Nanobody substitutions against a DUF2996 domain-containing protein

The starting design is a 118-residue nanobody (VHH) that sits against a helical stretch and a neighbouring strand of its target, a DUF2996 domain-containing protein from Anthocerotibacteraceae. All structures and binding changes described here come from computer prediction, and none has been measured at the bench.

Target sequence: MTAERPPKKVAPVVNLPEFLSSDLGPALTNAMQGAGARDLQLSLGNDNLKAEWDLGREDYTFILYFDEETVEGRKTLVSSRQGKGEISEMFMPPERGFVKVDSATMVELLMLKFTTTLSWLTKPVVAVKGTP

Starting design: QVQLQESGGGLVQPGGSLRLSCAASGSFSDDAVVGWYRQVPGKERELVATIDGDGNTIFADSARGRFTISRGNAKNTVYLQMNNLKPEDTAVYYCWSRLRFNPSSKTWGQGTQVTVSS

The two are predicted to dock like this:
Amino acid sequence: MTAERPPKKVAPVVNLPEFLSSDLGPALTNAMQGAGARDLQLSLGNDNLKAEWDLGREDYTFILYFDEETVEGRKTLVSSRQGKGEISEMFMPPERGFVKVDSATMVELLMLKFTTTLSWLTKPVVAVKGTP
Amino acid sequence: QVQLQESGGGLVQPGGSLRLSCAASGSFSDDAVVGWYRQVPGKERELVATIDGDGNTIFADSARGRFTISRGNAKNTVYLQMNNLKPEDTAVYYCWSRLRFNPSSKTWGQGTQVTVSS
Repeated sequence: MTAERPPKKVAPVVNLPEFLSSDLGPALTNAMQGAGARDLQLSLGNDNLKAEWDLGREDYTFILYFDEETVEGRKTLVSSRQGKGEISEMFMPPERGFVKVDSATMVELLMLKFTTTLSWLTKPVVAVKGTP
Repeated sequence: QVQLQESGGGLVQPGGSLRLSCAASGSFSDDAVVGWYRQVPGKERELVATIDGDGNTIFADSARGRFTISRGNAKNTVYLQMNNLKPEDTAVYYCWSRLRFNPSSKTWGQGTQVTVSS
């Protein structure tokens, strides 16, 4: 019982929609816009966050499901484009032993997938952030 | 910490529109996320929409395409424009704010009733 009691300020999230709308969503929006997401639209369902961009062209979409309605529980990522079907995969499965299950880590992993693995986004121009 | 006051609720027919206002006692921080939740009696509050200091917005699926959210000129007001209202939009609407990545900074308004009935 004493092992792995992470009393960080984000650990006691009792309201998943609040985490999605106030933590994950804003951070993800900033990262995706910096990576060239045109016409980005984020929306929330009861247990998920959906992102859609490049509408009218590629129609990229992903939906991140929180299968147990908790930040630290099982998550399923569904991604698709332009009616080409969809891919469903586990996201940050607990068995992988992630040290931090927070918005920063989720953004990092999502951006890696979409900028490098799928190339649906471009790597951001780093110097632009923080430059007046 | 800011205090929040909602206004603009009322009775409207289906298909109608309302504009809710949320006035803060001071300026919202650039790090603040401001938004709206709603509550139907007997149910938990649910997100409607949020806006952050950069103007980025997030909507619940049920509100997407019908509602818009915006900030006022002086950084102390946020508006929710609700169009094409449906009976299922009937609820008490609460303005809400917190600092990004700091849930303990959360504050709520008193709520304003929206009733959509034929």

Residues are numbered sequentially along each chain, with no antibody numbering scheme. The nanobody's CDR3 meets the helical stretch: W96, R98 and K106 gather around target E18, R98 also reaches target S22 and D23, and R100 rests on target P26. V33 in CDR1 touches target S22. In CDR2, T50 and I58 cover target S21, while N56 lies against target T29 and hydrogen-bonds to target N30. Along the strand, binder F59 and D61 form backbone hydrogen bonds with target L44, and framework R64 pairs with target Q41 and E52. The starting design serves as the first running best.

I58L, in CDR2, ranks worse than the starting design and is dropped. The isoleucine lies against target S21, G25 and L44, spanning helix and strand, whereas the leucine mutant cannot be placed on the target with confidence. The two side chains are equally large and similarly hydrophobic, so the preference probably concerns shape: isoleucine branches next to the backbone, and leucine one carbon further out.

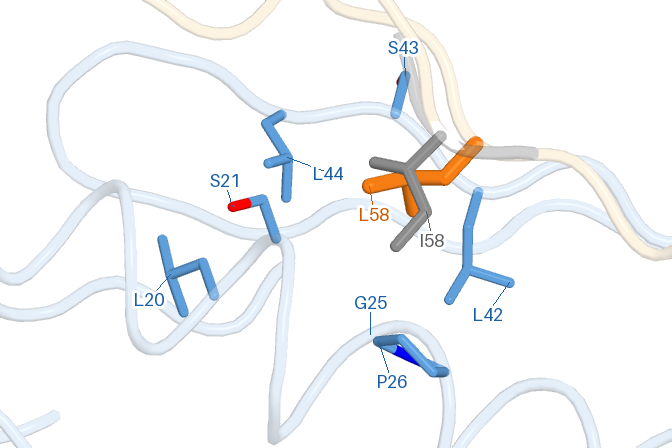
I58L beside target S21, G25, L42 and L44, with the old side chain in gray, the new one in orange and the target's residues in blue. Only one of the repeated predictions is pictured each time, with dashes for its possible hydrogen bonds; the description keeps to bonds found in a majority of the models.

R100A, in CDR3, leaves the ranking about where it was and is not adopted. Alanine removes the long side chain that lay across target P26. The mutant's position on the target is uncertain, so this is weak evidence that the contact can be spared.

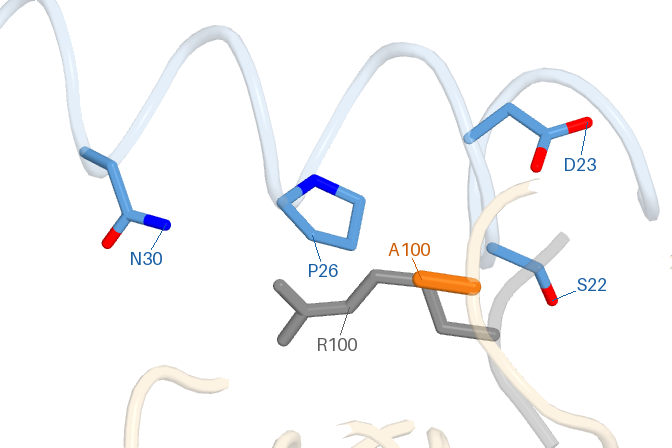
R100A with target S22, D23, P26 and N30.

V33I is predicted to be helpful and becomes the running best. This CDR1 position touches target S22 both before and after, while binder R98 loses its close packing against target E18. Isoleucine keeps the branching of valine and adds one carbon, which may fill the space beside the helix a little better, though no new contact accounts for the gain.

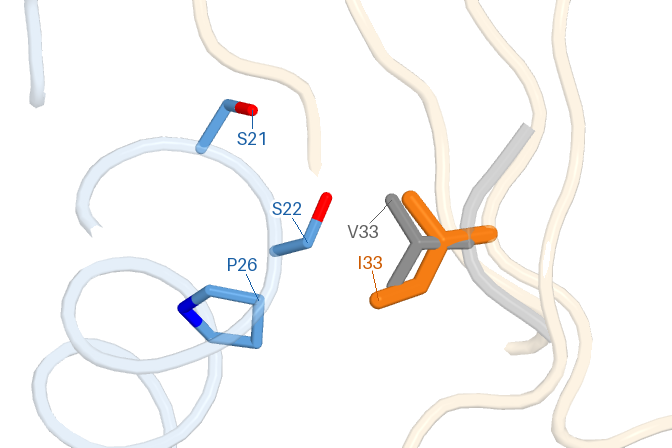
V33I with target S21, S22 and P26.

With A32Y, the nanobody is much less likely to bind, by the model, and the alanine stays. A32 has no stable contact with the target, and the tyrosine mutant yields no reliable complex, so contacts cannot explain the loss. A large ring here might disturb CDR1 and shift the adjacent I33.

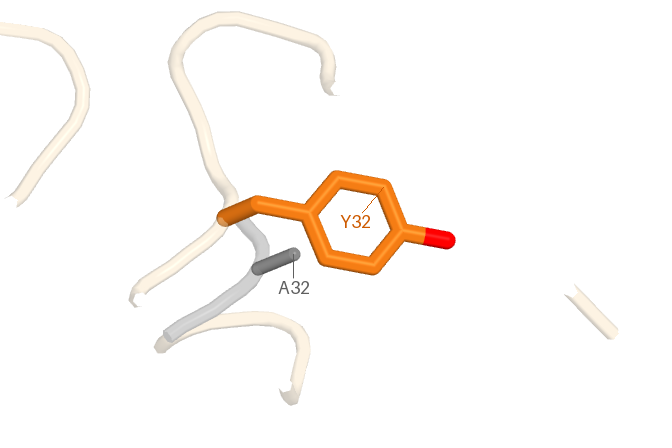
A32Y, with no target residue near enough to be drawn.

S105A ranks far better and joins V33I in the running best. Neither serine nor alanine at this CDR3 position makes lasting contact with the target, but binder R98 regains its packing against target E18. The effect therefore looks indirect. Removing the hydroxyl may favor a loop conformation that presents R98 and the neighbouring K106 well to the target's acidic patch.

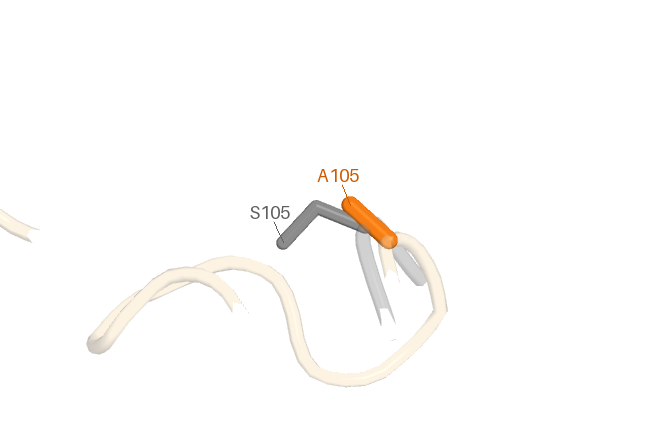
S105A, with no target residue within drawing range.

F101D is predicted to be harmful, so the running best is unchanged. This CDR3 residue stays clear of the target in both forms, yet other contacts shift: binder R100 comes off target P26, and binder I58 trades target L42 for P26. Replacing an aromatic ring with a small acid may reshape the loop and tilt the nanobody slightly.

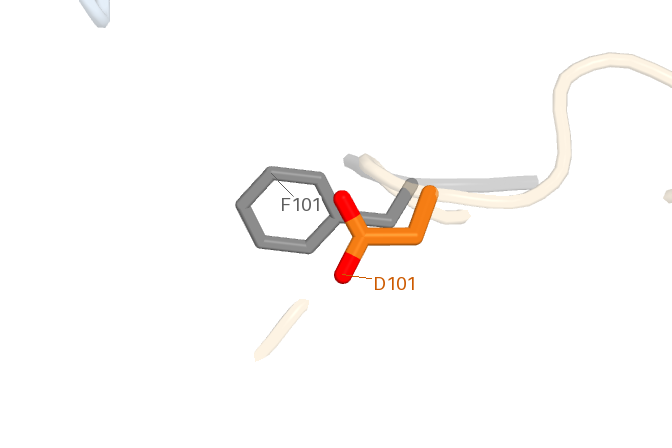
F101D, with no target residue close enough to show.

T57P makes binding more likely, by the model, and is carried forward alongside V33I/S105A. Threonine and proline alike only graze target L42, and the gains appear on either side of them in CDR2. Binder N56 forms a hydrogen bond to target Q33, and binder F59 adds backbone hydrogen bonding to target L42. Proline restricts the backbone, which plausibly holds this segment in a shape suited to pairing with the target's strand.

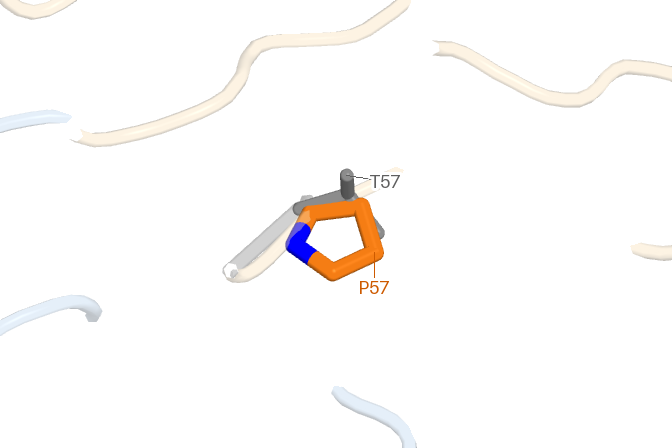
T57P, shown without target residues because none is close enough to draw.

R100Y is predicted to be highly damaging and is set aside. The arginine rests on target P26, and with tyrosine there is no trustworthy docking to inspect. Aromatic rings often stack well on proline, but a broad, rigid ring may not fit this spot. The substitution also removes a positive charge near target D23.

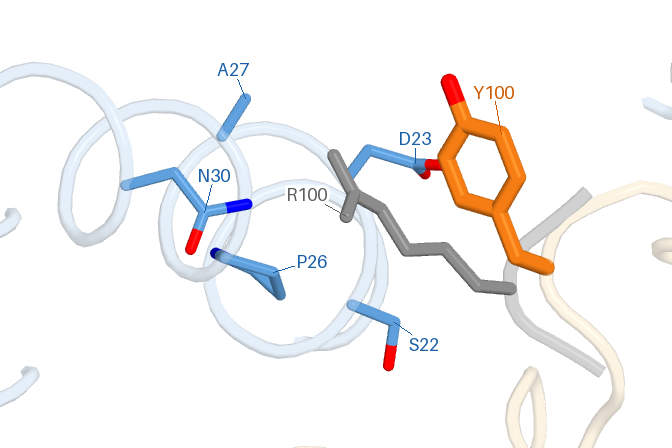
R100Y laid onto the earlier design's pose, with target S22, D23, P26, A27 and N30.

R98N ranks far worse than the running best and is discarded. R98 lies along target E18 and S22 and forms salt bridges with target E18 and D23, while the asparagine mutant has no well-defined placement. Asparagine is polar, but it is neutral and much shorter, so it probably cannot link those acidic residues.

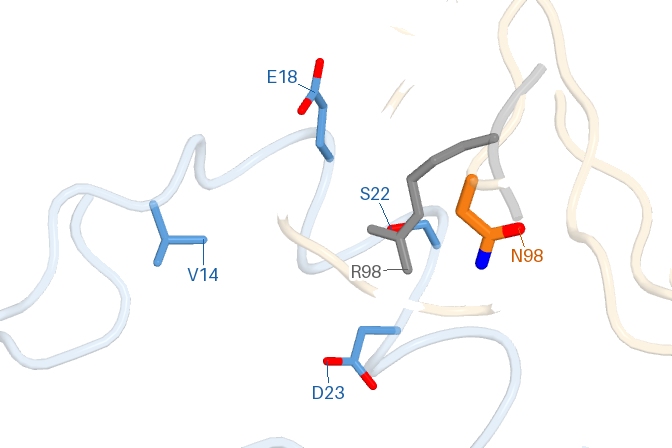
R98N with target V14, E18, S22 and D23.

S104W sharply lowers the predicted chance of binding, and the serine is retained. S104 in CDR3 makes no persistent target contact, and the tryptophan mutant cannot be docked reliably, leaving the cause open. So large a side chain could distort the loop or crowd the target's N-terminal segment around K9 to P12.

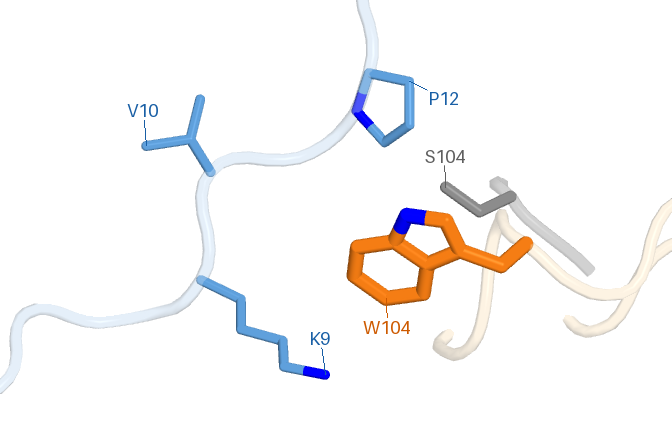
S104W superimposed on the earlier design's pose, with target K9, V10 and P12.

The reversion I33V is predicted to be harmless, with no clear gain either, and the running best keeps I33. Both residues touch target S22. The earlier advantage of isoleucine does not show up once T57P/S105A is present, which suggests that the extra carbon matters little in this background.

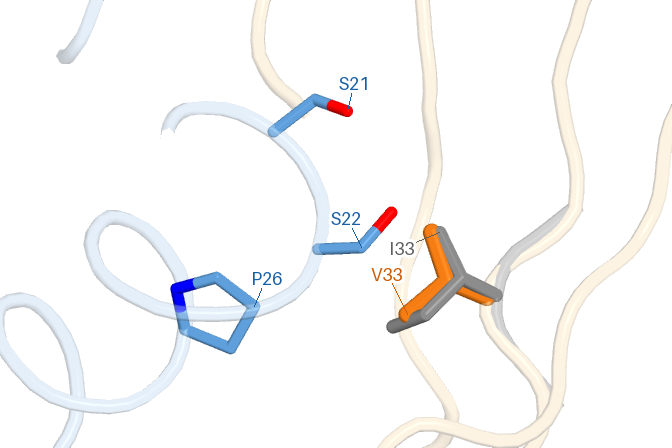
I33V with target S21, S22 and P26.

R100M ranks worse and is not kept. Methionine still lies against target P26, as arginine does, so that contact alone is not enough to match the running best. Methionine is long and flexible but uncharged. The arginine's charge may help near the acidic part of the helix, although it forms no salt bridge and the earlier alanine mutant showed little change without it.

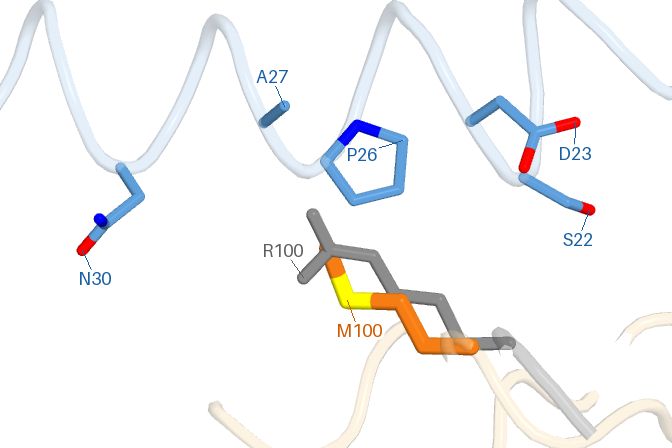
R100M with target S22, D23, P26, A27 and N30.

For R98Y, the predicted damage is large, and R98 remains. No dependable complex emerges to replace the one in which arginine touches target S22 and pairs with target E18 and D23. Tyrosine offers more bulk and reach than asparagine, yet both fare badly, which points to the positive charge they lack.

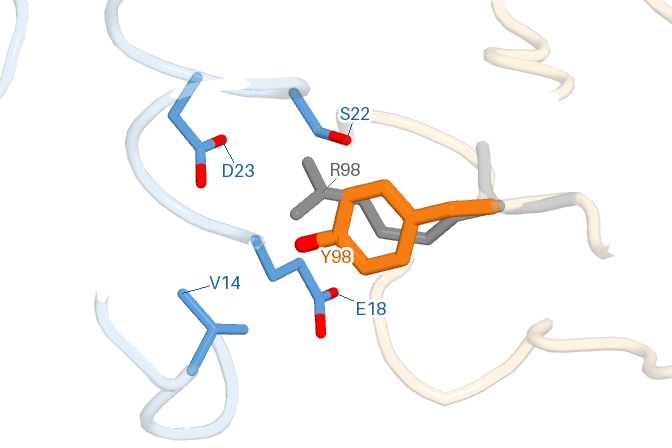
R98Y placed on the earlier design's pose, with target V14, E18, S22 and D23.

N56D leaves the nanobody far less likely to bind, by the model, and is rejected. The CDR2 asparagine sits against target T29 and hydrogen-bonds to target Q33. The mutant docks differently, with D56 forming a salt bridge to target R5 and a backbone hydrogen bond with target R74, close to the like charge of target E95. Aspartate has nearly the same shape as asparagine, so the added charge or the missing amide donor probably disfavors the original site, and the new contacts do not compensate.

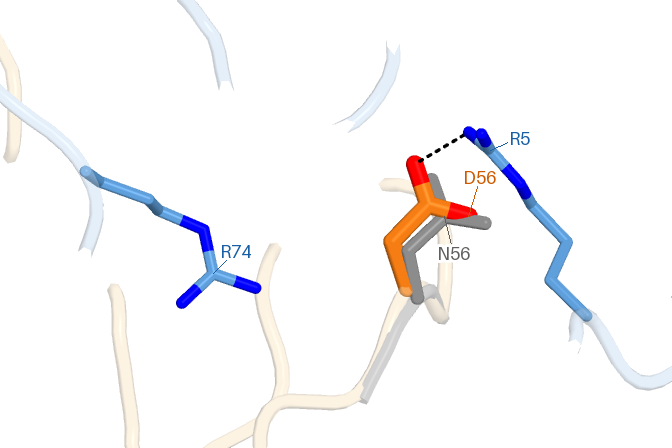
N56D with target R5 and R74, the old binder being laid onto the new pose.

R100L ranks far below the running best, which keeps its arginine. Leucine preserves the contact with target P26, but over in CDR2, binder F59 loses its backbone hydrogen bond to target L42. One reading of this position is that uncharged bulk fits poorly, with branched leucine and rigid tyrosine worse than flexible methionine. Alanine may escape the penalty by being small, though it was tried in an earlier background and its placement was uncertain.

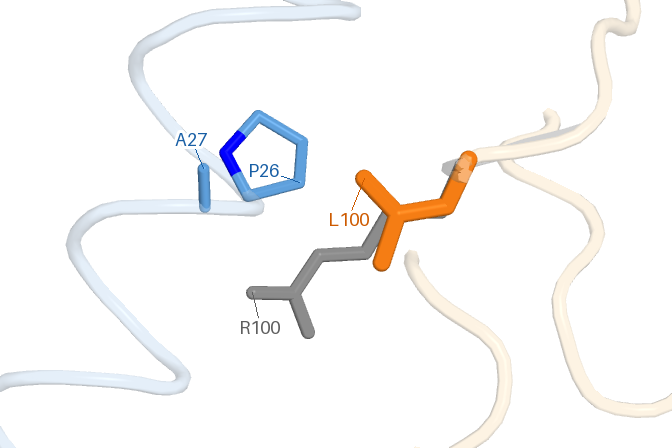
R100L with target P26 and A27, showing the old binder overlaid on the new pose.

K106G is predicted to be very harmful and is left out. It removes a CDR3 salt bridge to target E18, and the mutant has no convincing position on the target. Glycine also loosens the backbone, so lost charge and a more mobile loop may both contribute.

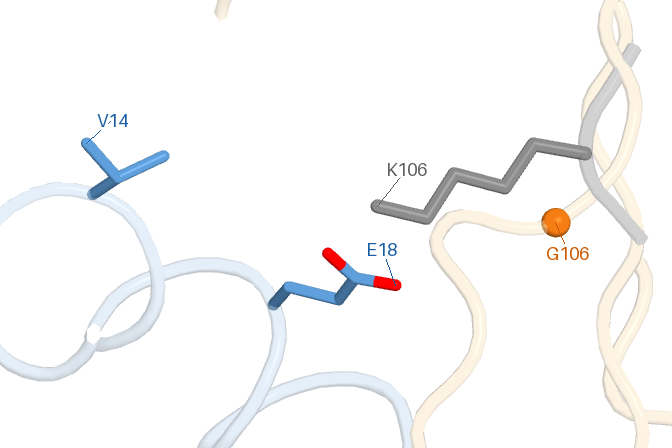
K106G with target V14 and E18.

I33L also ranks far worse, so the running best stands. Isoleucine touches target S22, whereas the leucine mutant's docking is unresolved. Valine and isoleucine both branch at the beta carbon and both are accommodated here, suggesting that this compact shape matters more than volume for fitting against the helix or supporting CDR1.

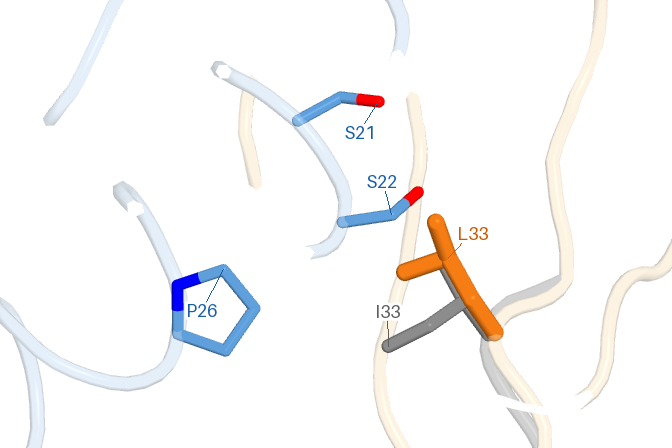
I33L overlaid on the earlier design's pose, with target S21, S22 and P26.

The best design overall is V33I/T57P/S105A. It ranks far better than the starting design, and its interface is predicted with confidence.

Final design: QVQLQESGGGLVQPGGSLRLSCAASGSFSDDAIVGWYRQVPGKERELVATIDGDGNPIFADSARGRFTISRGNAKNTVYLQMNNLKPEDTAVYYCWSRLRFNPSAKTWGQGTQVTVSS

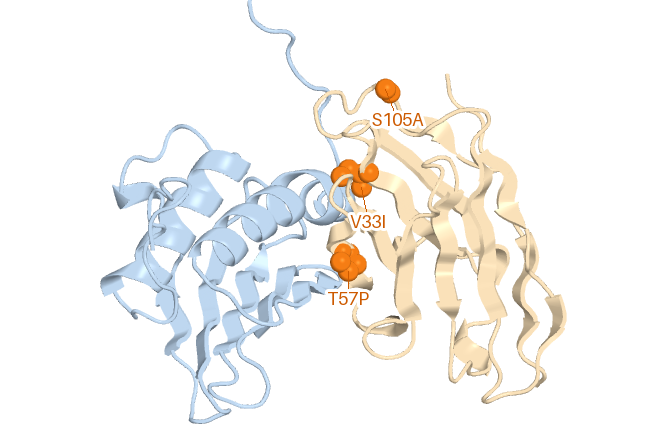
The whole final complex, with the target in pale blue, the binder in pale orange and the side chains of V33I/T57P/S105A as orange spheres.

The predictions favor a binder that brings long, positively charged side chains to the target's acidic patch: R98 for target E18 and D23, and K106 for target E18, with W96 lying alongside. Against target S21, S22 and G25 they favor beta-branched hydrophobic residues, namely isoleucine or valine at binder position 33 and isoleucine at 58, which also reaches target L42 and L44. The neutral amide of N56 suits target T29 and Q33, and arginine is the best-supported choice at binder position 100, over target P26. Binder F59 and D61 pair with the target's strand through their backbones and R64 meets target Q41 and E52, although these positions were not varied.

Residues with little or no target contact matter too: the predictions prefer proline at binder position 57 and alanine at 105, probably because they position their neighbours. The substitutions to avoid in the binder are those that remove the charge at 98 or 106, put leucine at 33 or 58, introduce aspartate at 56 or 101, place uncharged bulk at 100, or add a large aromatic ring at 32 or 104.